Scientist: The target is spiralin, a surface lipoprotein of Spiroplasma citri, and the design is a 71-residue minibinder.

The target sequence is: CNKTESNNLSIVKTIAVPATVATANPKQVTNAEIKTALEANVLKAVQGVVKTATAADFQFDVYQDNKGTSLTTINLEEGNVEVYVQITPAKDKTVVIGETGYIKVTLPKIKVDISGVVIDQQIVEIKAADPKQVTKDELNAVNTYATLASAVLEAIKNKAPNAGASDFEITNNCDAGDYSAQKDVKVTVKAKDESPNISGEFKVNAKVKATLAPPKAG

The starting binder is: MKDYTRPQAQRTLSGLVKYYFELKEALAKSKGSKKKEKEIEAQIDEVVESMEEVAEKNGLSVEEYVERHLQ

Folding the sequences together gives this model.
């Protein structure tokens, strides 16, 4: 038989990485902010030992290394940071016993929110087989219109200098139909889920017109 | 394409050149995903076409602006 009791915290070896860390200052993220970010995942790890455990049954501390060195603040603006978590039973509680080692957890870099970005109205011209009957497929060309994309990139970089063209995607809400005269449309710029640099989305006002695509000379 | 004043055309062409190099960088990072590579290559083709059109209509040189960016 195993000599470790089934409710012993020593069997916890990993804690899931938090999706985000909420903070007032990404250059000086506090120990308290780090603990708040980790609470749900620490609870899940403890519940892997005792399914019915609650937050009242344990406590945890966050350290800068695997030797128990105190952690006051970290800088999550420039990159991911590794911290070390130790879980112990809450005072006077016996639902769990023992303690964990110092469990390494990577805290994610804080992304710049682009939801407040505003750019001037954009003028978009696309080519279509019939400018009076533009299809939804042809309207996908709005999303890649170079001057629109260039303006979007510039605006994003002004707010998030580390962001690049691979960090966002552009979509539109255009309906198929007559674009022989300009129509007002909305274009959405959204940070990709996998972007390490930006989060959020914003809208761009555009005037879209189609012109006849030249299939060949004449 | 919108009719630009000369200063607007110069700024637009400069922005397109910057975007072109961003896309080249993104293409290099997308190796291993044929779908992403194809999408980025199409975006690069569009940017090149736009740089040439803006430059031609406004008496500007794409080569000059590329060289300026690479300094």
């Amino acid at each position: 038989c195993n000599k470790t009791e089934s409710n012993n915290l020593s069997i916890v070896k990993t804690i899931a990485v938090p999706a985000t860390v909420a903070t007032a200052n990404p250059k000086q993220v506090t120990n308290a902010e780090i603990k708040t970010a980790l609470e749900a995942n620490v609870l899940k790890a403890v519940q892997g030992v005792v399914k019915t455990a609650t937050a009242a049954d344990f406590q945890f501390d966050v350290y800068q290394d695997n030797k128990g060195t105190s952690l006051t603040t970290i800088n999550l603006e420039e990159g991911n940071v590794e911290v070390y978590v130790q879980i112990t039973p809450a005072k006077d509680k016996t639902v769990v016993i023992g303690e964990t080692g110092y469990i390494k957890v990577t805290l994610p870099k804080i992304k710049v929110d682009i939801s407040g970005v505003v750019i001037d109205q954009q003028i978009v011209e696309i080519k279509a087989a019939d400018p009076k009957q533009v299809t939804k497929d042809e309207l996908n060309a709005v999303n890649t219109y170079a001057t629109l994309a260039s303006a979007v990139l510039e605006a994003i970089k002004n707010k998030a200098p580390n962001a690049g063209a691979s960090d966002f995607e552009i979509t539109n809400n255009c309906d198929a139909g007559d674009y022989s005269a300009q129509k007002d449309v909305k274009v959405t710029v959204k940070a990709k889920d996998e972007s390490p640099n930006i989060s959020g989305e914003f809208k761009v006002n555009a005037k879209v017109k189609a012109t006849l695509a030249p299939p060949k000379a004449g | 394409m919108k009719d630009y004043t000369r200063p607007q055309a110069q700024r637009t062409l400069s922005g397109l050149v910057k975007y072109y190099f961003e896309l080249k960088e993104a293409l290099a990072k997308s190796k291993g995903s044929k779908k992403k590579e194809k999408e980025i290559e199409a975006q690069i083709d569009e940017v090149v076409e736009s740089m040439e059109e803006v430059a031609e209509k406004n008496g500007l040189s794409v080569e000059e602006y590329v060289e300026r960016h690479l300094q």

Where does the binder sit?

Colleague: On a mostly helical patch of spiralin that includes Thr144, Ala146, Thr147, Ala149, Ser150, Leu153 and Ala165, beside a strand carrying Ile123 and Glu125. The binder's first two helices face the patch, and its N-terminal loop meets the strand. All the structures here are modeled, and every effect on binding is a prediction drawn from them, not a measurement.

Scientist: Take the starting design as the incumbent, the one to beat. What happens with L16Y and A26D?

Colleague: That candidate is a far poorer predicted binder. In the incumbent's first helix, Leu16 rests against the target's Ala146 and Thr147, while Ala26 just grazes the target's Ser166. The mutant has no reliable placement on spiralin, so there are no new contacts to interpret. Either the bulky ring or the added charge could be responsible.

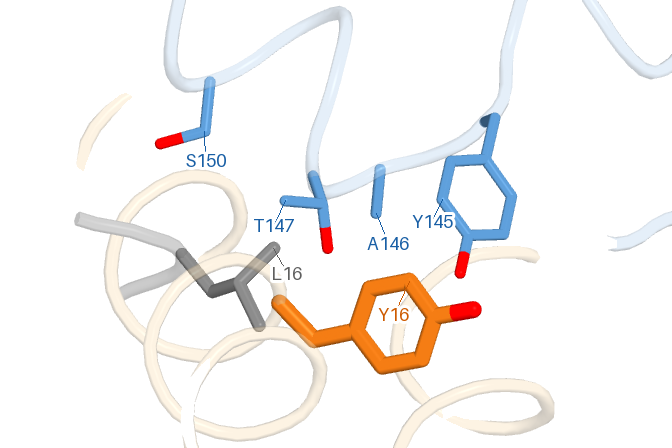
L16Y is shown with the old side chain in gray, the new one in orange, and target residues Tyr145, Ala146, Thr147 and Ser150 in blue. Here and below, any dashes link polar atoms that lie close in one sampled model; some don't hold up in repeat predictions, and the text doesn't count them.

Scientist: What about Y19L with E46G?

Colleague: The pair is computed to be strongly unfavorable. The binder's Tyr19, in the first helix, lies across the target's Ala149, Ser150, Leu153 and Ala165, and its Glu46, in the second, leans on Ala146. With both replaced, the binding mode becomes uncertain. Leucine may be unable to cover the surface that a broad ring does, though glycine can also loosen a helix.

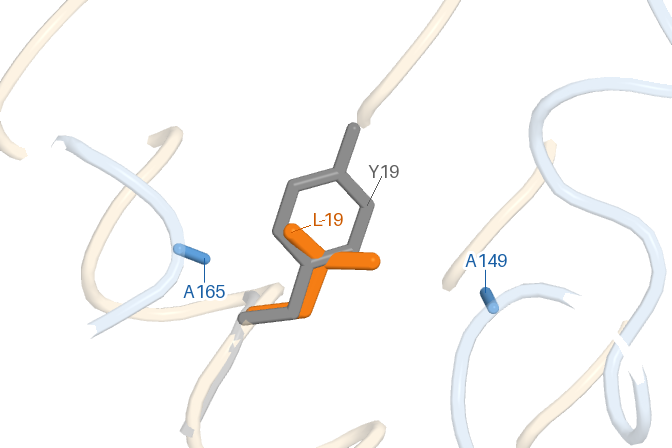
Y19L is shown near target Ala149 and Ala165, with the old binder superimposed on the new pose.

Scientist: How do L16F and V47M fare?

Colleague: They make a poorer predicted binder. The binder's Phe16 keeps leucine's contacts with target Ala146 and Thr147 and adds Ser150, while Met47, in the second helix, meets Ala146 as valine did. Binder Ala26 and Glu46 also settle against target Ser166 and Thr144, respectively. These added contacts don't explain the decline, although two larger side chains might fit awkwardly around the same alanine.

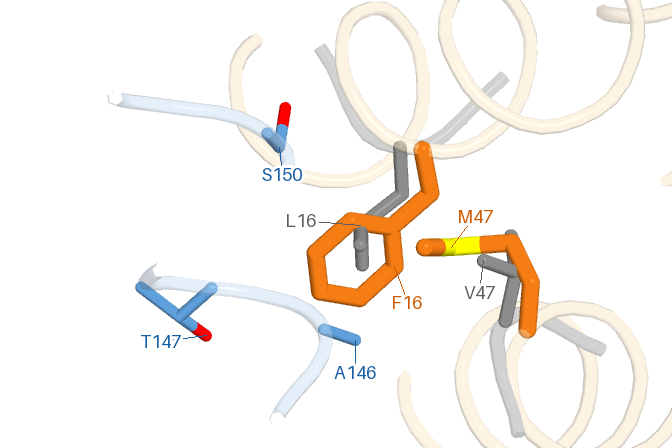
L16F and V47M are shown with target Ala146, Thr147 and Ser150.

Scientist: And M1K together with E22I?

Colleague: This is a much poorer predicted binder, with no dependable bound arrangement. In the incumbent, Met1 hydrogen-bonds through its backbone to target Glu125. Glu22, in the first helix, lies against target Leu153 and Lys157, forms a salt bridge with that lysine, and hydrogen-bonds to the backbone of Ala165. An isoleucine side chain can make neither polar interaction, which may matter, but its effect can't be separated from that of M1K.

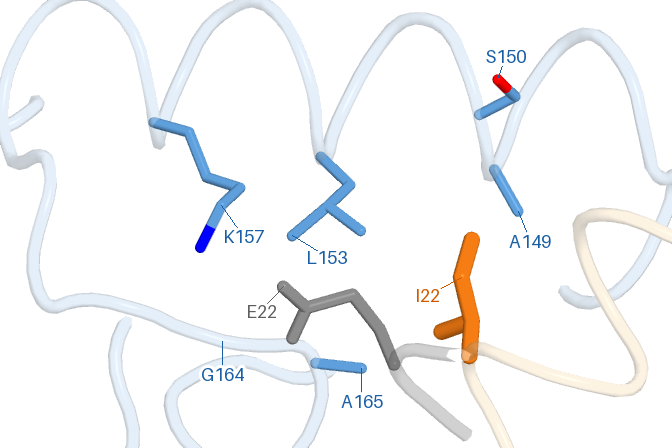
E22I is shown among target residues including Leu153, Lys157 and Ala165.

Scientist: Suppose the mutations are M1W and E46S.

Colleague: Together they are computed to be about neutral, so the incumbent stays. The binder's Trp1 still hydrogen-bonds to target Glu125 and now spreads over Ile123, Val124, Glu125, Gln182 and Lys209. However, binder Ser46 hardly reaches target Ala146, Gly15 loses its backbone hydrogen bond to target Ser150, and Tyr19 leaves target Leu153. Gains at the terminus may be offset by losses along the helices.

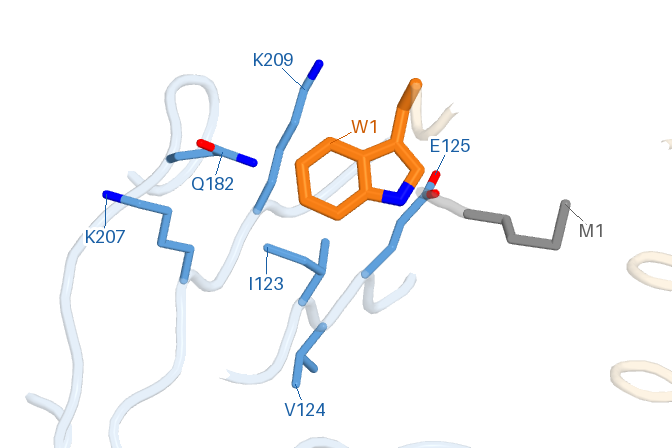
M1W is shown with target residues including Ile123, Glu125, Gln182 and Lys209, with the old binder overlaid on the new pose.

Scientist: What do M1N and L16T do?

Colleague: They are computed to be highly unfavorable. The incumbent holds target Glu125 through the backbone of Met1, and Ala146 and Thr147 through Leu16, but this candidate can't be positioned with any certainty. Threonine is shorter, more polar and less suited to a helix than leucine, so it plausibly covers that patch less well. The asparagine may contribute too.

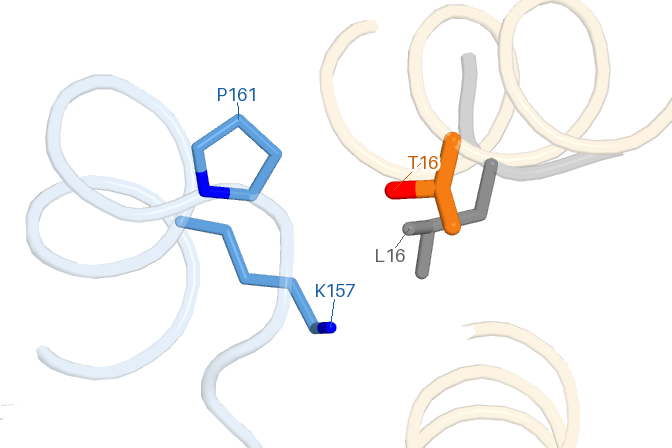
L16T is shown with target Lys157 and Pro161, with the old binder aligned to the new pose.

Scientist: How about two serines, A26S and E46S?

Colleague: Predicted binding is essentially unchanged, and neither mutation is kept. The binder's Ser26 skims target Ser166 as alanine did, and Ser46 only brushes Thr144 and Ala146 on the target. That suggests glutamate's closer contact with Ala146 contributes little.

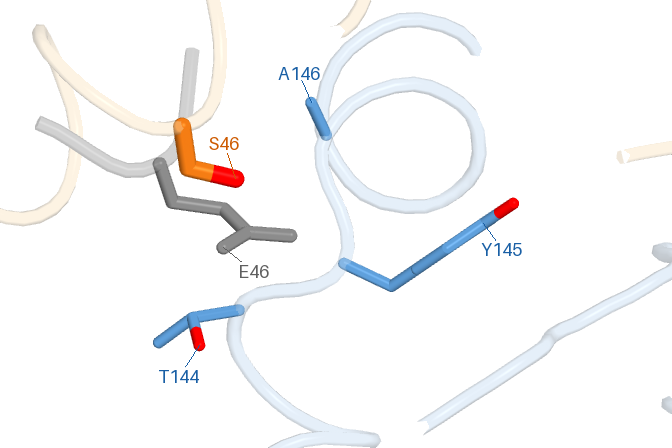
E46S is shown beside target Thr144, Tyr145 and Ala146.

Scientist: What comes of K2I with I40Y?

Colleague: That candidate is a far better predicted binder and becomes the incumbent. In the binder's terminal loop, Lys2 lay against target Ile123, and Ile2 reaches both Ile123 and Glu125. In the second helix, Ile40 had no consistent partner, whereas Tyr40 extends to target Ser166. A nonpolar side chain should suit Ile123, and tyrosine's length may close a gap, but the gain belongs to the pair.

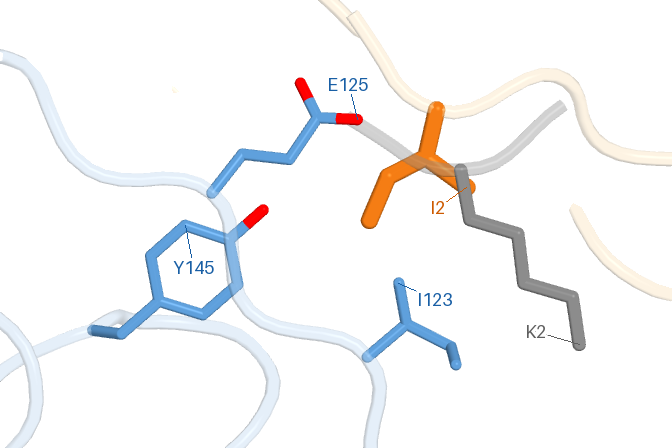
K2I is shown with target Ile123, Glu125 and Tyr145.

Scientist: And I2F alone, on that background?

Colleague: It is a comparable predicted binder, so Ile2 stays. Phe2 keeps the contact with target Ile123 but not Glu125. Elsewhere, binder Glu46 loses the hydrogen bond it makes to target Thr144 in the incumbent, and Val47 comes away from target Ala146. The larger ring seems to offer no net advantage.

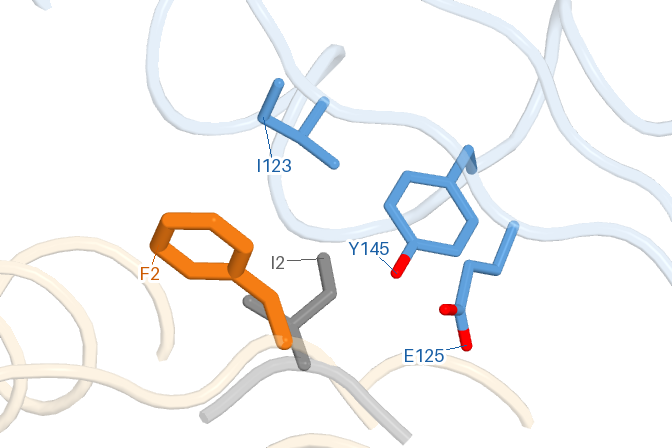
I2F is shown next to target Ile123, Glu125 and Tyr145.

Scientist: What is the result of Q43S and E46Y?

Colleague: A much poorer predicted binder. In the second helix, Gln43 rests on target Thr144, which Ser43 scarcely reaches. Tyr46 trades glutamate's hydrogen bond to Thr144 for packing against Thr144 and Tyr145, and binder Val47 loses target Ala146. New contacts do appear: binder Lys18 meets target Lys157, Lys36 forms a salt bridge with target Glu194, and Tyr40 hydrogen-bonds to target Lys192. Perhaps moving bulk from position 43 to 46 seats the helix less well.

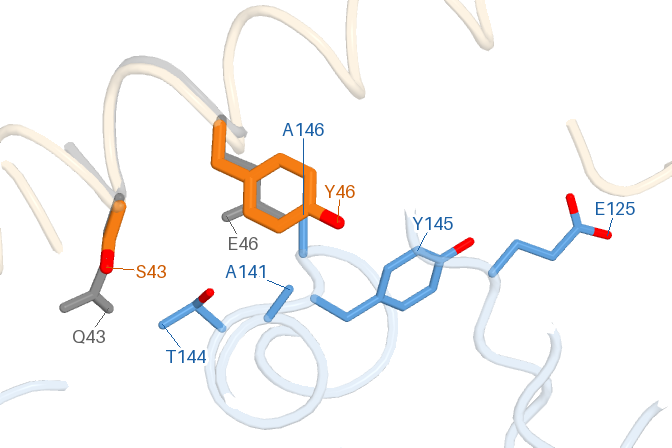
Q43S and E46Y are shown with target residues including Thr144, Tyr145 and Ala146.

Scientist: What does V47T do by itself?

Colleague: It is computed to be slightly favorable and is carried into the incumbent. The binder's Thr47 sits against target Ala146 just as valine did. Threonine has nearly the same shape, with a hydroxyl replacing a methyl, which might suit a partly exposed spot. The contact itself doesn't explain the small gain.

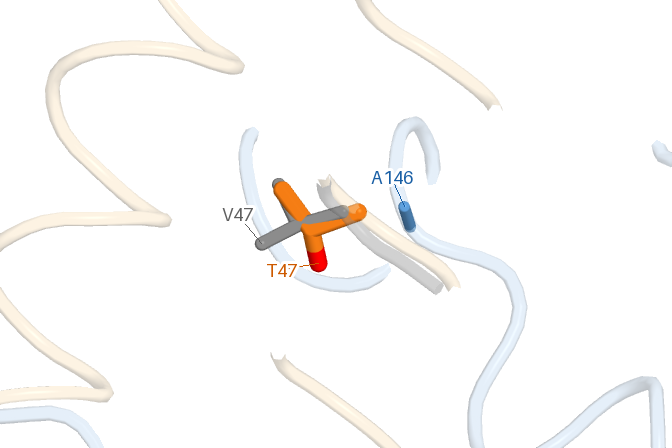
V47T is shown beside target Ala146.

Scientist: How does I2K with E22D compare?

Colleague: The combination is computed to be roughly neutral and isn't adopted. In this incumbent, Ile2 touches target Ile123, Glu125 and Tyr145, while Lys2 only grazes Ile123. Binder Asp22 retains the contact with target Leu153 and the salt bridge to Lys157, and adds a hydrogen bond to the backbone of Ala165, which Glu22 lacks in this background. Binder Tyr19 and Leu23 also close onto Ala165, Arg11 pairs with target Glu154, and Thr47 loses target Ala146. A shorter residue at 22 may compensate for the loss at position 2, or position 2 may simply matter little.

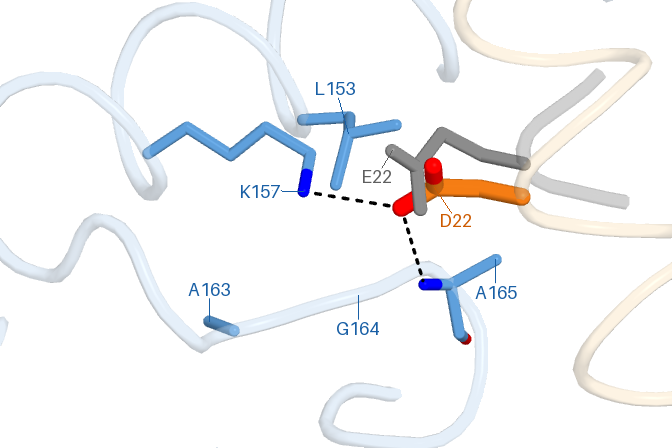
E22D is shown with target residues including Leu153, Lys157 and Ala165.

Scientist: What about M1N and T47Y?

Colleague: Those are computed to be very unfavorable. The incumbent's Met1 bonds to target Glu125 and its Thr47 meets target Ala146, but the mutant yields no trustworthy complex to compare. Tyrosine may be too large beside Ala146, in keeping with the Met47 candidate. Still, both candidates carrying M1N so far fare badly, so the cause is unresolved.

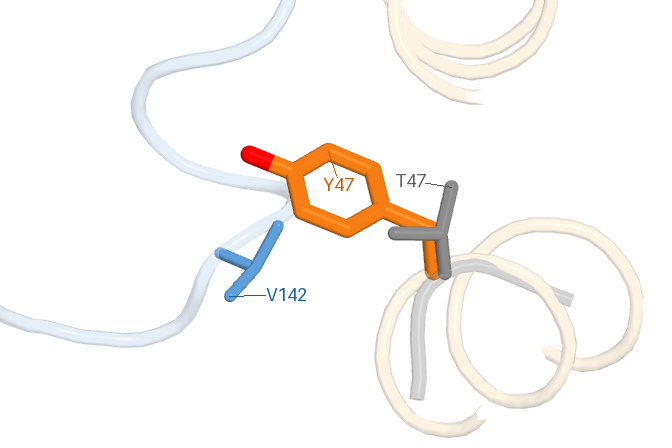
T47Y is shown with target Val142, with the old binder superimposed on the new pose.

Scientist: And M1H paired with L16Y?

Colleague: It is a far poorer predicted binder. Its position on spiralin is too uncertain to say what replaces Met1's bond to target Glu125 or Leu16's fit against target Ala146 and Thr147. Tyr16 now accompanies a large decline with two different partners, which points toward a preference for leucine without proving it.

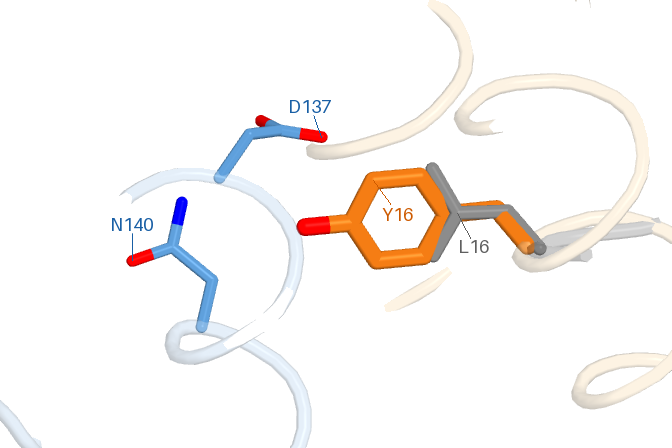
L16Y is shown with target Asp137 and Asn140, with the old binder overlaid on the new pose.

Scientist: What happens with E22S and E46G?

Colleague: The candidate is a better predicted binder and takes over as the incumbent. Binder Ser22 gives up glutamate's contacts with target Leu153 and Lys157, salt bridge included, and hydrogen-bonds to the backbone of Ala165. Binder Tyr19 and Leu23 both gain contact with that alanine, as they do with Asp22. Gly46 loses the hydrogen bond to target Thr144 and only skims Ala146. A short polar residue at 22 may let the first helix nestle closer, though neither mutation is isolated. Since glycine is tolerated here, Y19L looks the likelier cause of the earlier decline alongside E46G.

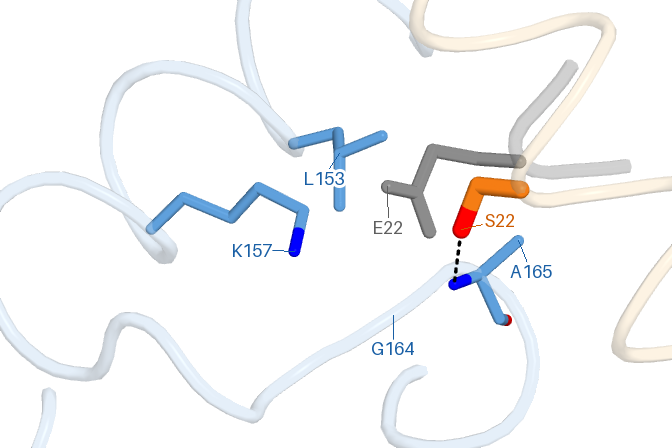
E22S is shown with target Leu153, Lys157, Gly164 and Ala165.

Scientist: And S50A?

Colleague: It is computed to make little difference, and the incumbent stands. Serine and alanine at this second-helix position both make only glancing contact with target Ala146, so the hydroxyl appears to matter little.

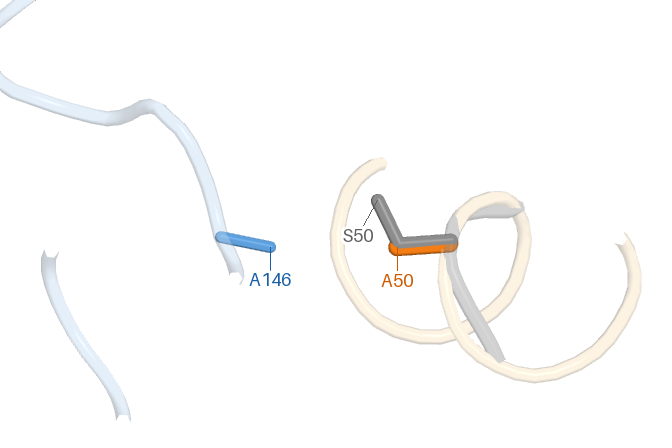
S50A is shown near target Ala146.

Scientist: Which design ranks highest overall?

Colleague: The one carrying K2I, E22S, I40Y, E46G and V47T. It is a far better predicted binder than the start, and its interface is modeled with confidence.

Its sequence is: MIDYTRPQAQRTLSGLVKYYFSLKEALAKSKGSKKKEKEYEAQIDGTVESMEEVAEKNGLSVEEYVERHLQ

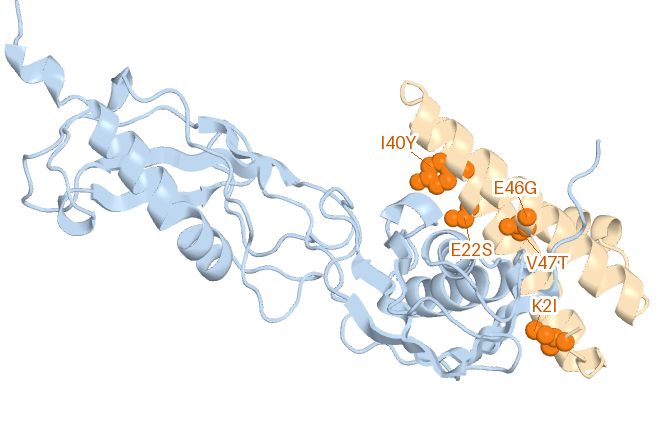
The whole final complex is shown with spiralin in pale blue, the binder in pale orange, and the side chains that differ from the start as orange spheres.

Scientist: So what does this target want from a binder?

Colleague: The predictions favor a nonpolar center on the first helix, with Leu16 against target Ala146 and Thr147, and Tyr19 across target Ala149, Ser150, Leu153 and Ala165. They also favor a short polar residue at binder position 22 that hydrogen-bonds to the backbone of Ala165, with Leu23 against that alanine and Ala26 against target Ser166. The salt bridge to target Lys157 appears dispensable.

On the second helix, the favored design has Gln43 on target Thr144, a compact threonine at 47 on target Ala146, and a long-reaching tyrosine at 40, which in the final model hydrogen-bonds to target Lys192. Positions 46 and 50 can be small. In the terminal loop, the backbone of Met1 holds target Glu125, and isoleucine or phenylalanine at 2 covers target Ile123, though lysine may be tolerated.

The predictions disfavor candidates with an aromatic residue or threonine at 16, leucine at 19, isoleucine at 22, aspartate at 26, serine at 43 with tyrosine at 46, a large residue at 47, or lysine, asparagine or histidine at 1. All those cautions come from paired mutations, so they apply most firmly to the combinations described.